An isoleucine on one of the target's loops was the landmark of this site, with side chains from both helices of the starting minibinder gathered around it. The target was an Lcl C-terminal domain-containing protein from Photobacterium, possibly just one domain of it. All structures and binding effects here came from computed models of the complex, not from measurements.

Target sequence: MNKILTAALLVVSACSSHVQAGTEAQICIQAPRTAPDGRFEVSKNGTVKDLKTDLTWMRCLVGMKWDGTSCINDPLLQTWQPALQTVKNINTNTKHYLYQFGGVTEWRLPNIKELQSIHESSCYQPAINEYAFPNIGKDIYSNASTVWSSTPAHWSKDLFVFGIGDGSVGRRDGSSAWAEYSMLLVANQ

Starting binder, 64 residues: SLIEVIKEFFKKYGPFFIIYLKNLYNYFTGDGYDPEILKEDIKEYMEDIEIMAKEFIKNVKKVL

Predicted starting complex, target first:
């Protein structure tokens, strides 16, 4: 291979490595933070307590792995009914990798108000606090950066969803076989 | 140039305006936010728009 072709391959390889989810910088305006670092009590066990709401969150999306400092691997994307089954399985199946995660005995899907409560309105990519929730919501165009809520939309089969990447609220058909999104779980403890 | 100031502004801040519109659309299409959450959202949007507008005006003045 000549030097030009070798250089081109190295450049493409480096660019491919840098285009991974989680490598893009969060984009913020210089405004007071709505979800500042001091609001969150992080744990090395992969949970975080939001001191404003007293809610405990998983720091990673379901399907990802907590490695002691960050979230790795890909999230599990599911339609609505499978997502409910996954949460039930997490709470009841002693062999599930998230069973009693962080010492919490009952994980659940957040309602839309709980999701909106962790929105950092000054930022996107992600639109949530990166100290509390490392390496999630970085690809704002991916379904992986949209999470299910437990809140049904009025007068429809839709459920509210929240964009952890961009902070948007949307509605998605809960009976669709195609609408697959991530899960960010919460507990009252 | 003025054109570059405009382009840089919307490249950096355009996504925020899209987010604001998406959330207002959800309000007006009948599922409505909790009134207190909507009030808080509108207040935050206006404050952030003011900050972004001040930055834009400052950058425009630099090229005029």
């Amino acid at each position: 291979m000549n030097k030009i072709l070798t250089a081109a391959l190295l450049v493409v390889s480096a660019c491919s490595s840098h285009v991974q989810a989680g490598t893009e910088a969060q984009i913020c305006i210089q405004a007071p933070r709505t979800a500042p670092d001091g609001r969150f009590e992080v744990s090395k066990n992969g949970t975080v307590k939001d001191l404003k709401t007293d809610l405990t969150w998983m720091r990673c999306l379901v399907g990802m792995k907590w490695d002691g400092t960050s979230c790795i691997n890909d999230p599990l994307l599911q339609t609505w009914q499978p997502a409910l089954q996954t949460v039930k399985n997490i709470n009841t199946n002693t062999k599930h990798y998230l069973y009693q995660f962080g010492g919490v005995t009952e994980w659940r899907l957040p309602n839309i108000k709980e999701l909106q409560s962790i929105h950092e309105s000054s930022c996107y990519q992600p639109a949530i606090n990166e100290y509390a929730f490392p390496n999630i919501g970085k690809d704002i165009y991916s379904n992986a950066s949209t999470v299910w809520s437990s809140t049904p939309a009025h007068w429809s089969k839709d459920l509210f969803v929240f964009g952890i990447g961009d902070g948007s609220v949307g509605r998605r058909d809960g009976s669709s076989a195609w609408a697959e999104y991530s899960m960010l779980l919460v507990a009252n403890q | 140039s003025l054109i570059e100031v405009i382009k840089e502004f919307f490249k950096k801040y355009g996504p925020f305006f899209i987010i604001y519109l998406k959330n207002l659309y959800n309000y007006f299409t009948g599922d409505g936010y909790d009134p207190e959450i909507l009030k808080e959202d509108i207040k935050e949007y206006m404050e952030d728009i003011e900050i972004m507008a001040k930055e834009f005006i400052k950058n425009v003045k630099k090229v005029l």

That isoleucine was target I29, contacted by binder Y13 and F16 from helix 1 and by D48 and M52 from helix 2. The loop between the helices lay near target K113, H154 and F160. Each candidate was built on the template, meaning the best design so far, and compared with it.

The first candidate was F16->V + I37->Q. F16 had rested against target I29, S122, C123 and Y124, and I37, in helix 2, against target K113 and Q116. Going by the prediction, the pair made the binder far inferior to the template. The variant could not be placed reliably on the target. Shrinking one hydrophobic side chain and making another polar probably removed too much buried surface, though neither swap was tested alone.

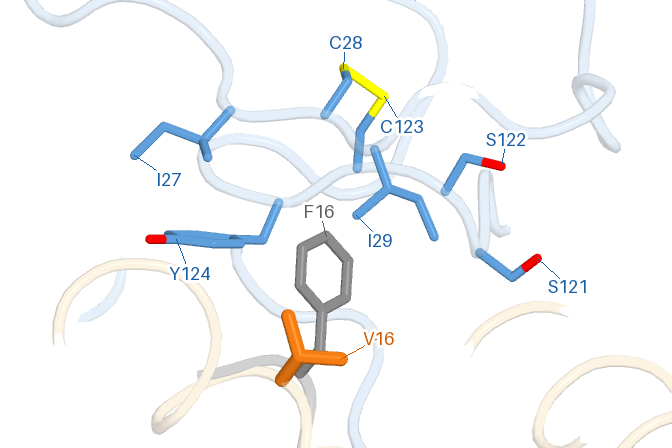
F16->V near target I27 to I29 and S121 to Y124, with the old side chain gray, the new one orange and target residues blue. The close-ups each come from a single predicted structure, whose polar contacts are dashed; the text goes by what most predictions agree on, which may be fewer bonds.

Next came N23->K + G30->S. N23, in helix 1, had hydrogen-bonded to the backbone of target V169, while loop residue G30 grazed target H154. The binder bearing both underperformed the template in the prediction. No trustworthy binding geometry emerged, so it was only a guess that lysine could not replace the short amide's backbone bond.

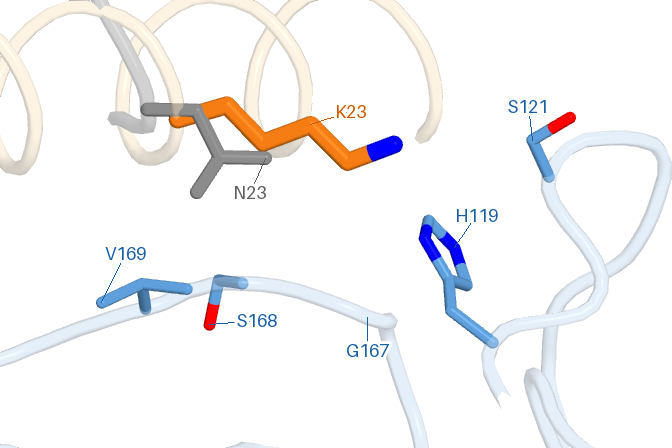
N23->K near target H119, S121 and G167 to V169.

P15->M + D48->N changed a helix 1 proline lying on target Y124 and the aspartate beside target I29. With these in place, the modelled binder appeared to outbind the template, and so replaced it. M15 kept the Y124 contact, while N48 stayed on I29 and added a hydrogen bond to the backbone of target S121. An amide can donate to a backbone carbonyl where a carboxylate cannot, and losing proline may also have steadied the helix.

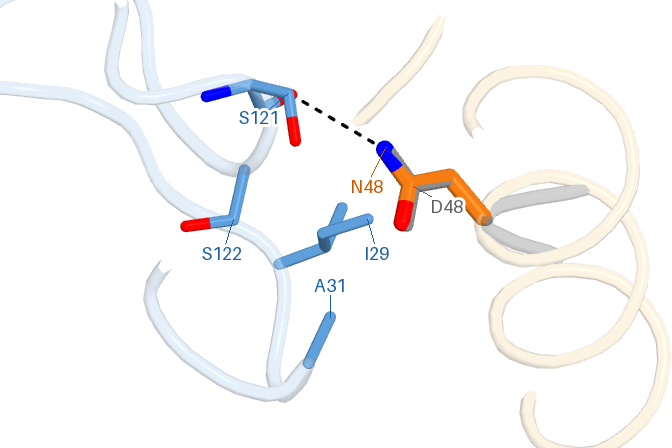
D48->N near target I29, A31, S121 and S122.

In Y33->E + E44->N, the loop tyrosine had been leaning on target I112 and F160, and the helix 2 glutamate just reached target T34 and S121. In models of the complex, this variant bound about as favorably as the template and was not kept. E33 found no stable partner, while N44 settled against S121, so a loss and a gain may have cancelled.

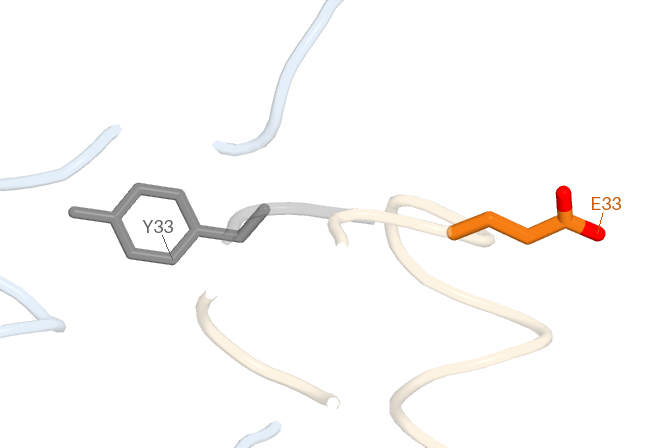
Y33->E, with no target residue near enough to draw.

K22->R + Y33->E paired the same loop swap with one in helix 1, where K22 had formed a salt bridge to target D166 and touched target S168. This was a predicted loss for binding. The binder shifted, R22 kept only the bridge, and E33 merely brushed target V169 and G170. The tyrosine's lost packing plausibly went uncompensated.

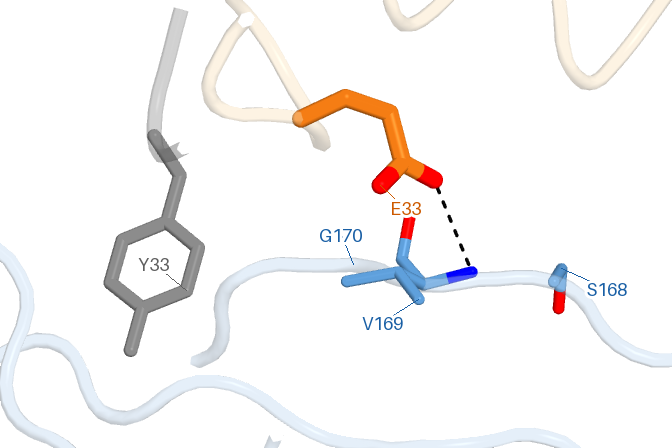
Y33->E near target S168, V169 and G170.

I18->L + L38->Y altered one residue in each helix, neither in regular contact with the target. The models suggested it made little difference to binding, and the template stayed. Y38 reached target V169, and the shifted binder set its I37 against target I112 and F160, but binder D31 left target H154. The added packing apparently brought no net benefit.

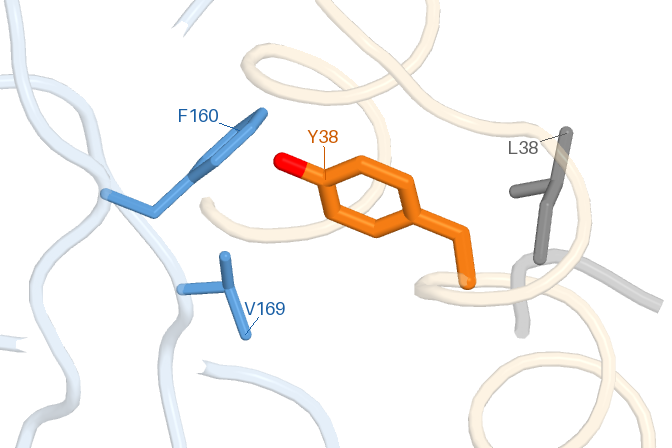
L38->Y near target F160 and V169.

Y33->E + L38->Y again replaced the tyrosine on target I112 and F160, along with the unengaged leucine. In predicted binding, this made the binder superior to the template, and both swaps were carried forward. Y38 met target V169 as the binder moved. E33 now lay against target A153 and H154, hydrogen-bonded to the H154 backbone and formed a salt bridge with target R171. Neither swap had helped in its earlier pairings, so Y38 may have positioned the binder where the glutamate could find partners.

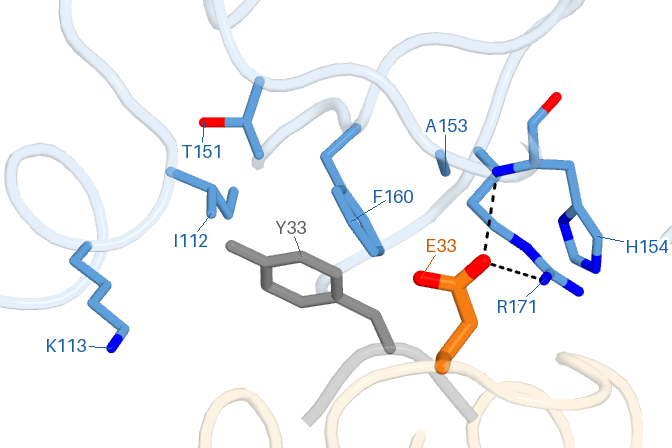
Y33->E near target I112, A153, H154, F160 and R171.

F16->L + E36->I followed. F16 by then covered target I27 to I29 and S122 to Y124, whereas E36, in helix 2, skimmed target K113. The binder bearing them was computed to underperform the template. L16 reached only I29 and Y124, and binder K22 lost its bridge to target D166 as the pose changed. Leucine was probably too small to stand in for the ring.

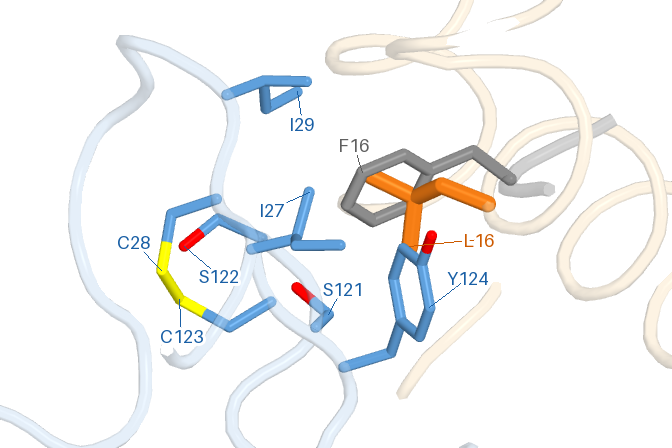
F16->L near target I27 to I29 and S121 to Y124.

E33->G + I51->A replaced the glutamate engaging target A153, H154 and R171, and a helix 2 isoleucine resting on target A31. With both in place, the modelled binder appeared to fall short of the template. G33 held no lasting contact, and A51 only grazed target Q30 and A31. Either truncation could have been responsible, as could a floppier loop.

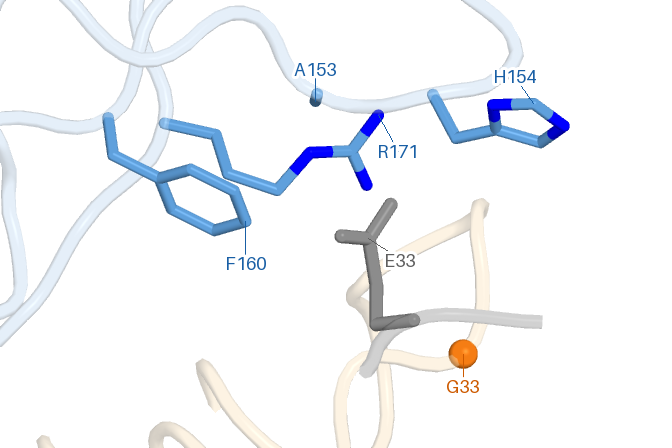
E33->G near target A153, H154, F160 and R171.

I18->L + K22->R + E44->N regrouped earlier swaps. I18 had no steady partner, K22 engaged target D166 and S168, and E44 hydrogen-bonded to target S121. In the modelled complex, the variant bound more favorably and became the template. L18 remained unengaged, R22 kept the D166 bridge, and N44 lay on S121. The benefit may have come from repositioning: binder Y20 and N23 gained bonds to the backbones of target S121 and D166, respectively, and binder D34 paired with target K113. In exchange, N23 released target V169 and binder E33 came off target H154.

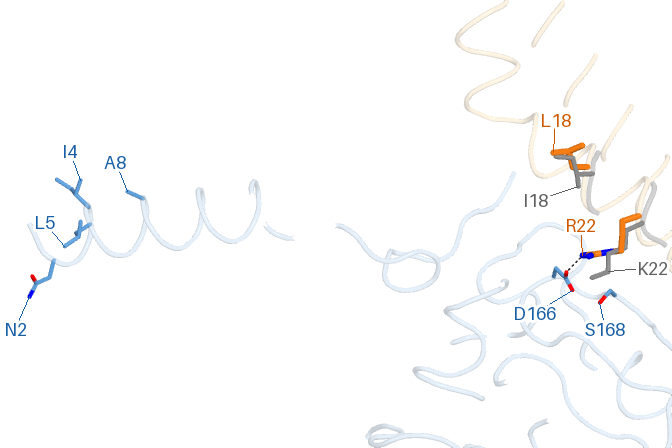
K22->R and I18->L with target N2, I4, L5, A8, D166 and S168.

Y20->Q + E33->K changed the helix 1 tyrosine bonded to target S121 and the glutamate now resting on target F160. The result was a large predicted loss for binding. Neither new side chain held a contact, and the binder moved, drawing its F16 off target I27 and C28. Glutamine likely lacked tyrosine's reach, and lysine may have been unwelcome near target R171.

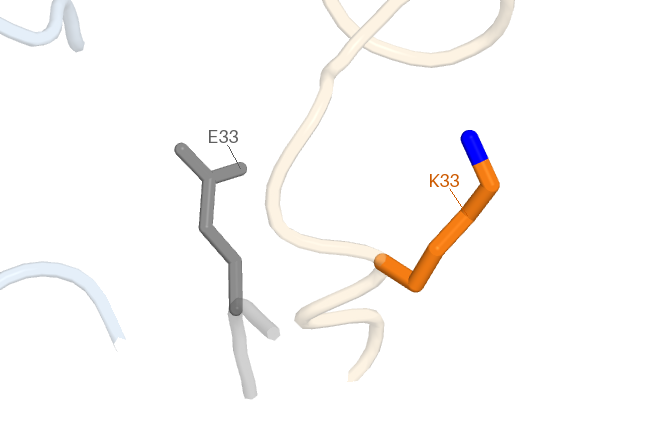
E33->K, with no target residue within drawing range.

N23->S + I37->T + M52->I spanned the interface: N23 had engaged target D166 and S168, I37 target I112 and Q116, and M52 target I29. According to the models, it probably impaired binding severely. S23 lost its partners, T37 kept a backbone bond to Q116 but traded its packing for target V169, and I52 stayed on I29. The smaller side chains at 23 and 37 seemed the likelier causes.

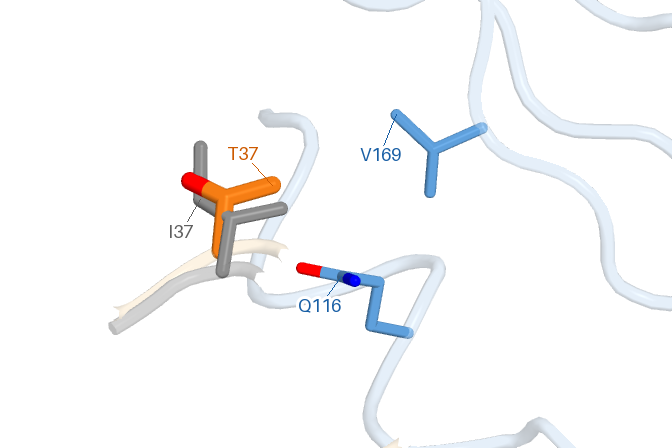
I37->T near target Q116 and V169.

E33->A + I51->F revisited the residues lying on target F160 and A31, respectively. For predicted binding, it left the binder on par with the template, which was retained. A33 had no steady contact, F51 moved onto target Q30, and binder D31 picked up target R171. Either the glutamate mattered little in this pose or the new contacts made up for it.

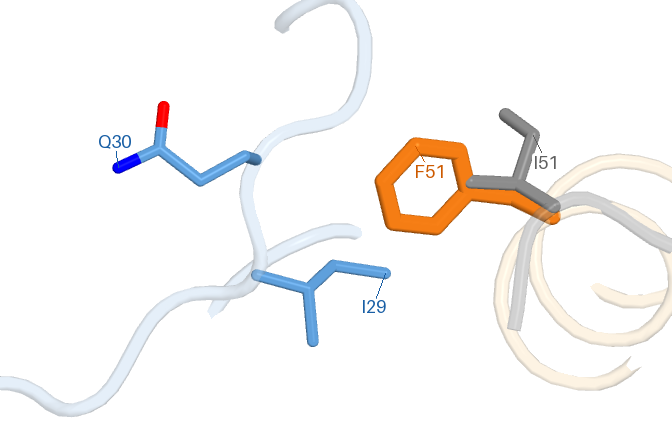
I51->F near target I29 and Q30.

In G30->A + I49->M, the loop glycine had only brushed target R171, and I49, in helix 2, had no regular partner. The binder bearing these outperformed the template in the prediction and took its place. Neither new residue held on to the target, so their own contacts offered no explanation. Binder E33 did regain its bond to the backbone of target H154, perhaps because alanine restrained the loop.

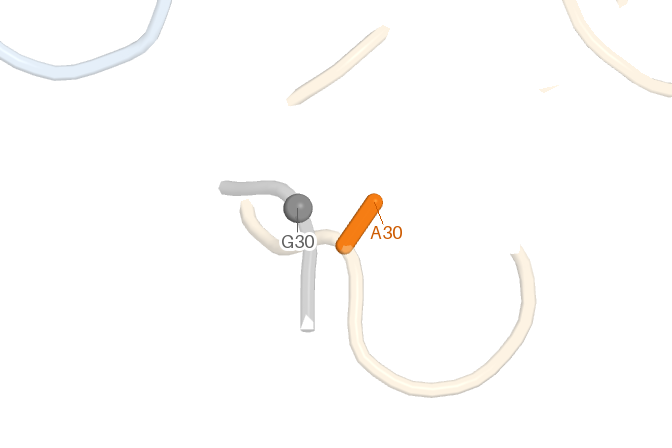
G30->A, with no target residue close enough to show.

G14->F + Y38->A changed a helix 1 glycine without steady contacts and the tyrosine on target V169. With this pair in place, the modelled binder appeared weaker than the template. Neither F14 nor A38 engaged the target. Lost V169 packing was the simplest reading, though the added bulk at 14 could have contributed.

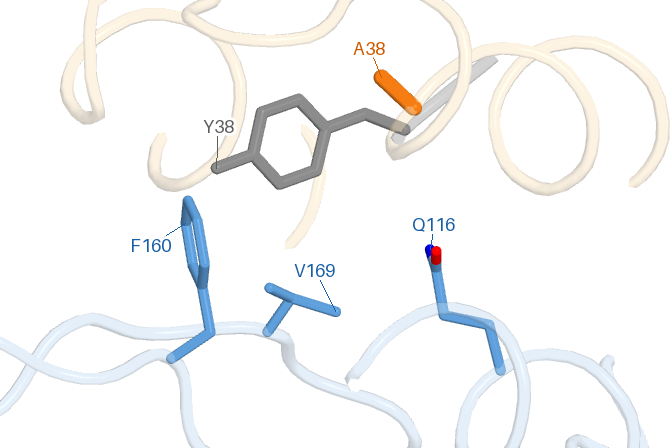
Y38->A near target Q116, F160 and V169.

F16->Y + F17->H involved neighbors in helix 1. F16 had nestled among target I27 to I29, C123 and Y124, while F17 had no lasting target contact. In models of the complex, this variant bound far less favorably than the template. Y16 bonded to the backbone of target S121 but left I27, C28 and C123. The hydroxyl may have pulled the ring out of its seat, or H17 may have disturbed the binder's own packing.

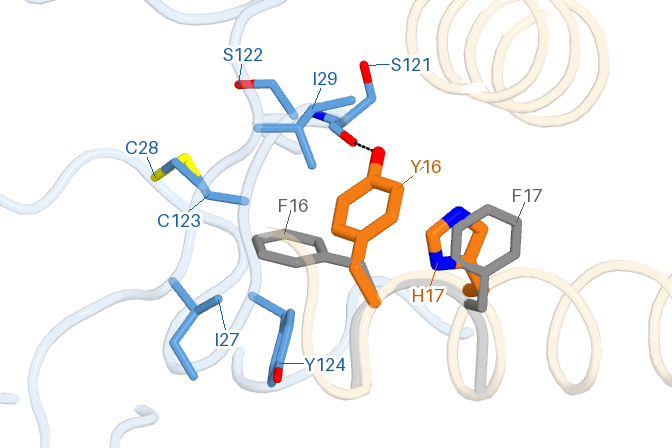
F16->Y and F17->H near target I27 to I29 and S121 to Y124.

L18->V + M52->W replaced an unengaged leucine and the methionine on target I29. It was a computed loss for binding. W52 still touched I29, but the binder shifted and its F16 lost target I27 and C28. The bulky indole may have displaced that end of the interface, and valine is also a poorer helix former than leucine.

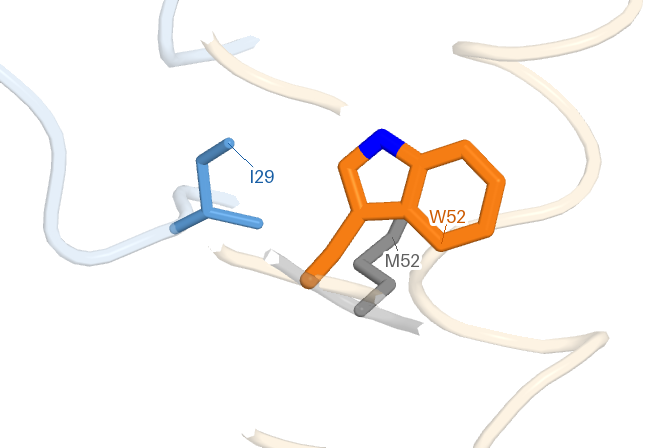
M52->W beside target I29.

Y27->A + E36->D changed a helix 1 tyrosine lying on target V169 and a glutamate with no stable partner. The prediction was that it probably improved binding, and both swaps were kept. A27 made no steady contact, and D36 only skimmed target K113 and Q116, so the contacts did not explain the gain.

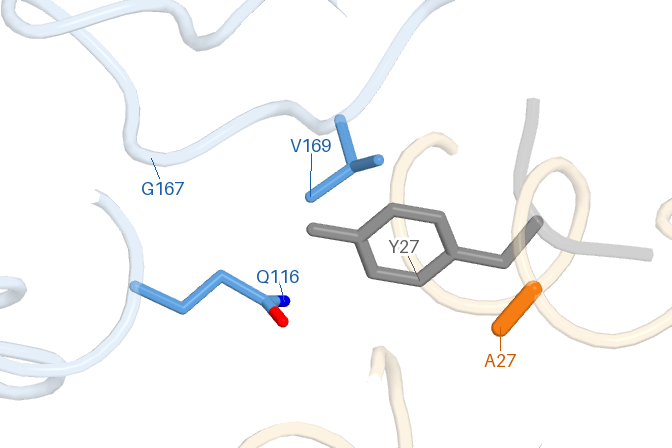
Y27->A near target Q116, G167 and V169.

That candidate was the best overall, with a confidently modelled interface and predicted binding far better than the starting design's. It carried P15->M + I18->L + K22->R + Y27->A + G30->A + Y33->E + E36->D + L38->Y + E44->N + D48->N + I49->M.

Final sequence: SLIEVIKEFFKKYGMFFLIYLRNLYNAFTADGEDPDIYKEDIKNYMENMEIMAKEFIKNVKKVL

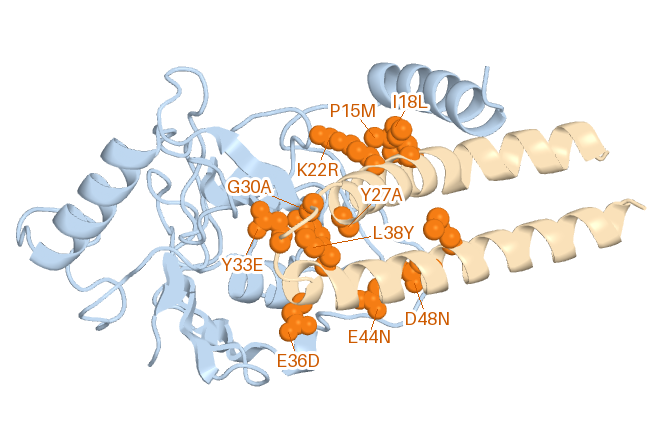
The whole final complex, with the target pale blue, the binder pale orange and side chains that differ from the start as orange spheres.

For a binder to this target, the predictions favored two hydrophobic anchors. One was phenylalanine at binder position 16, seated between target I27 to I29 and C123 to Y124, with binder Y13, M15, I19 and M52 around it. The other was isoleucine at 37 on target I112 and F160, beside tyrosine at 38 on target V169.

They also favored polar side chains able to reach exposed target backbone: binder Y20 and N48 to target S121, and binder N23 to target D166. A positive residue at 22 complemented target D166, binder D34 complemented target K113, and binder D41 hydrogen-bonded to target Q116 and H119. Glutamate at 33 was favored only alongside binder Y38, and was not indispensable.

The models disfavored candidates that shrank or hydroxylated binder F16, made 37 polar, replaced binder Y20 or N23, stripped 38 to alanine, or placed lysine at 33 or tryptophan at 52. Each of those swaps came with at least one other, so these were warnings about combinations more than verdicts on single residues.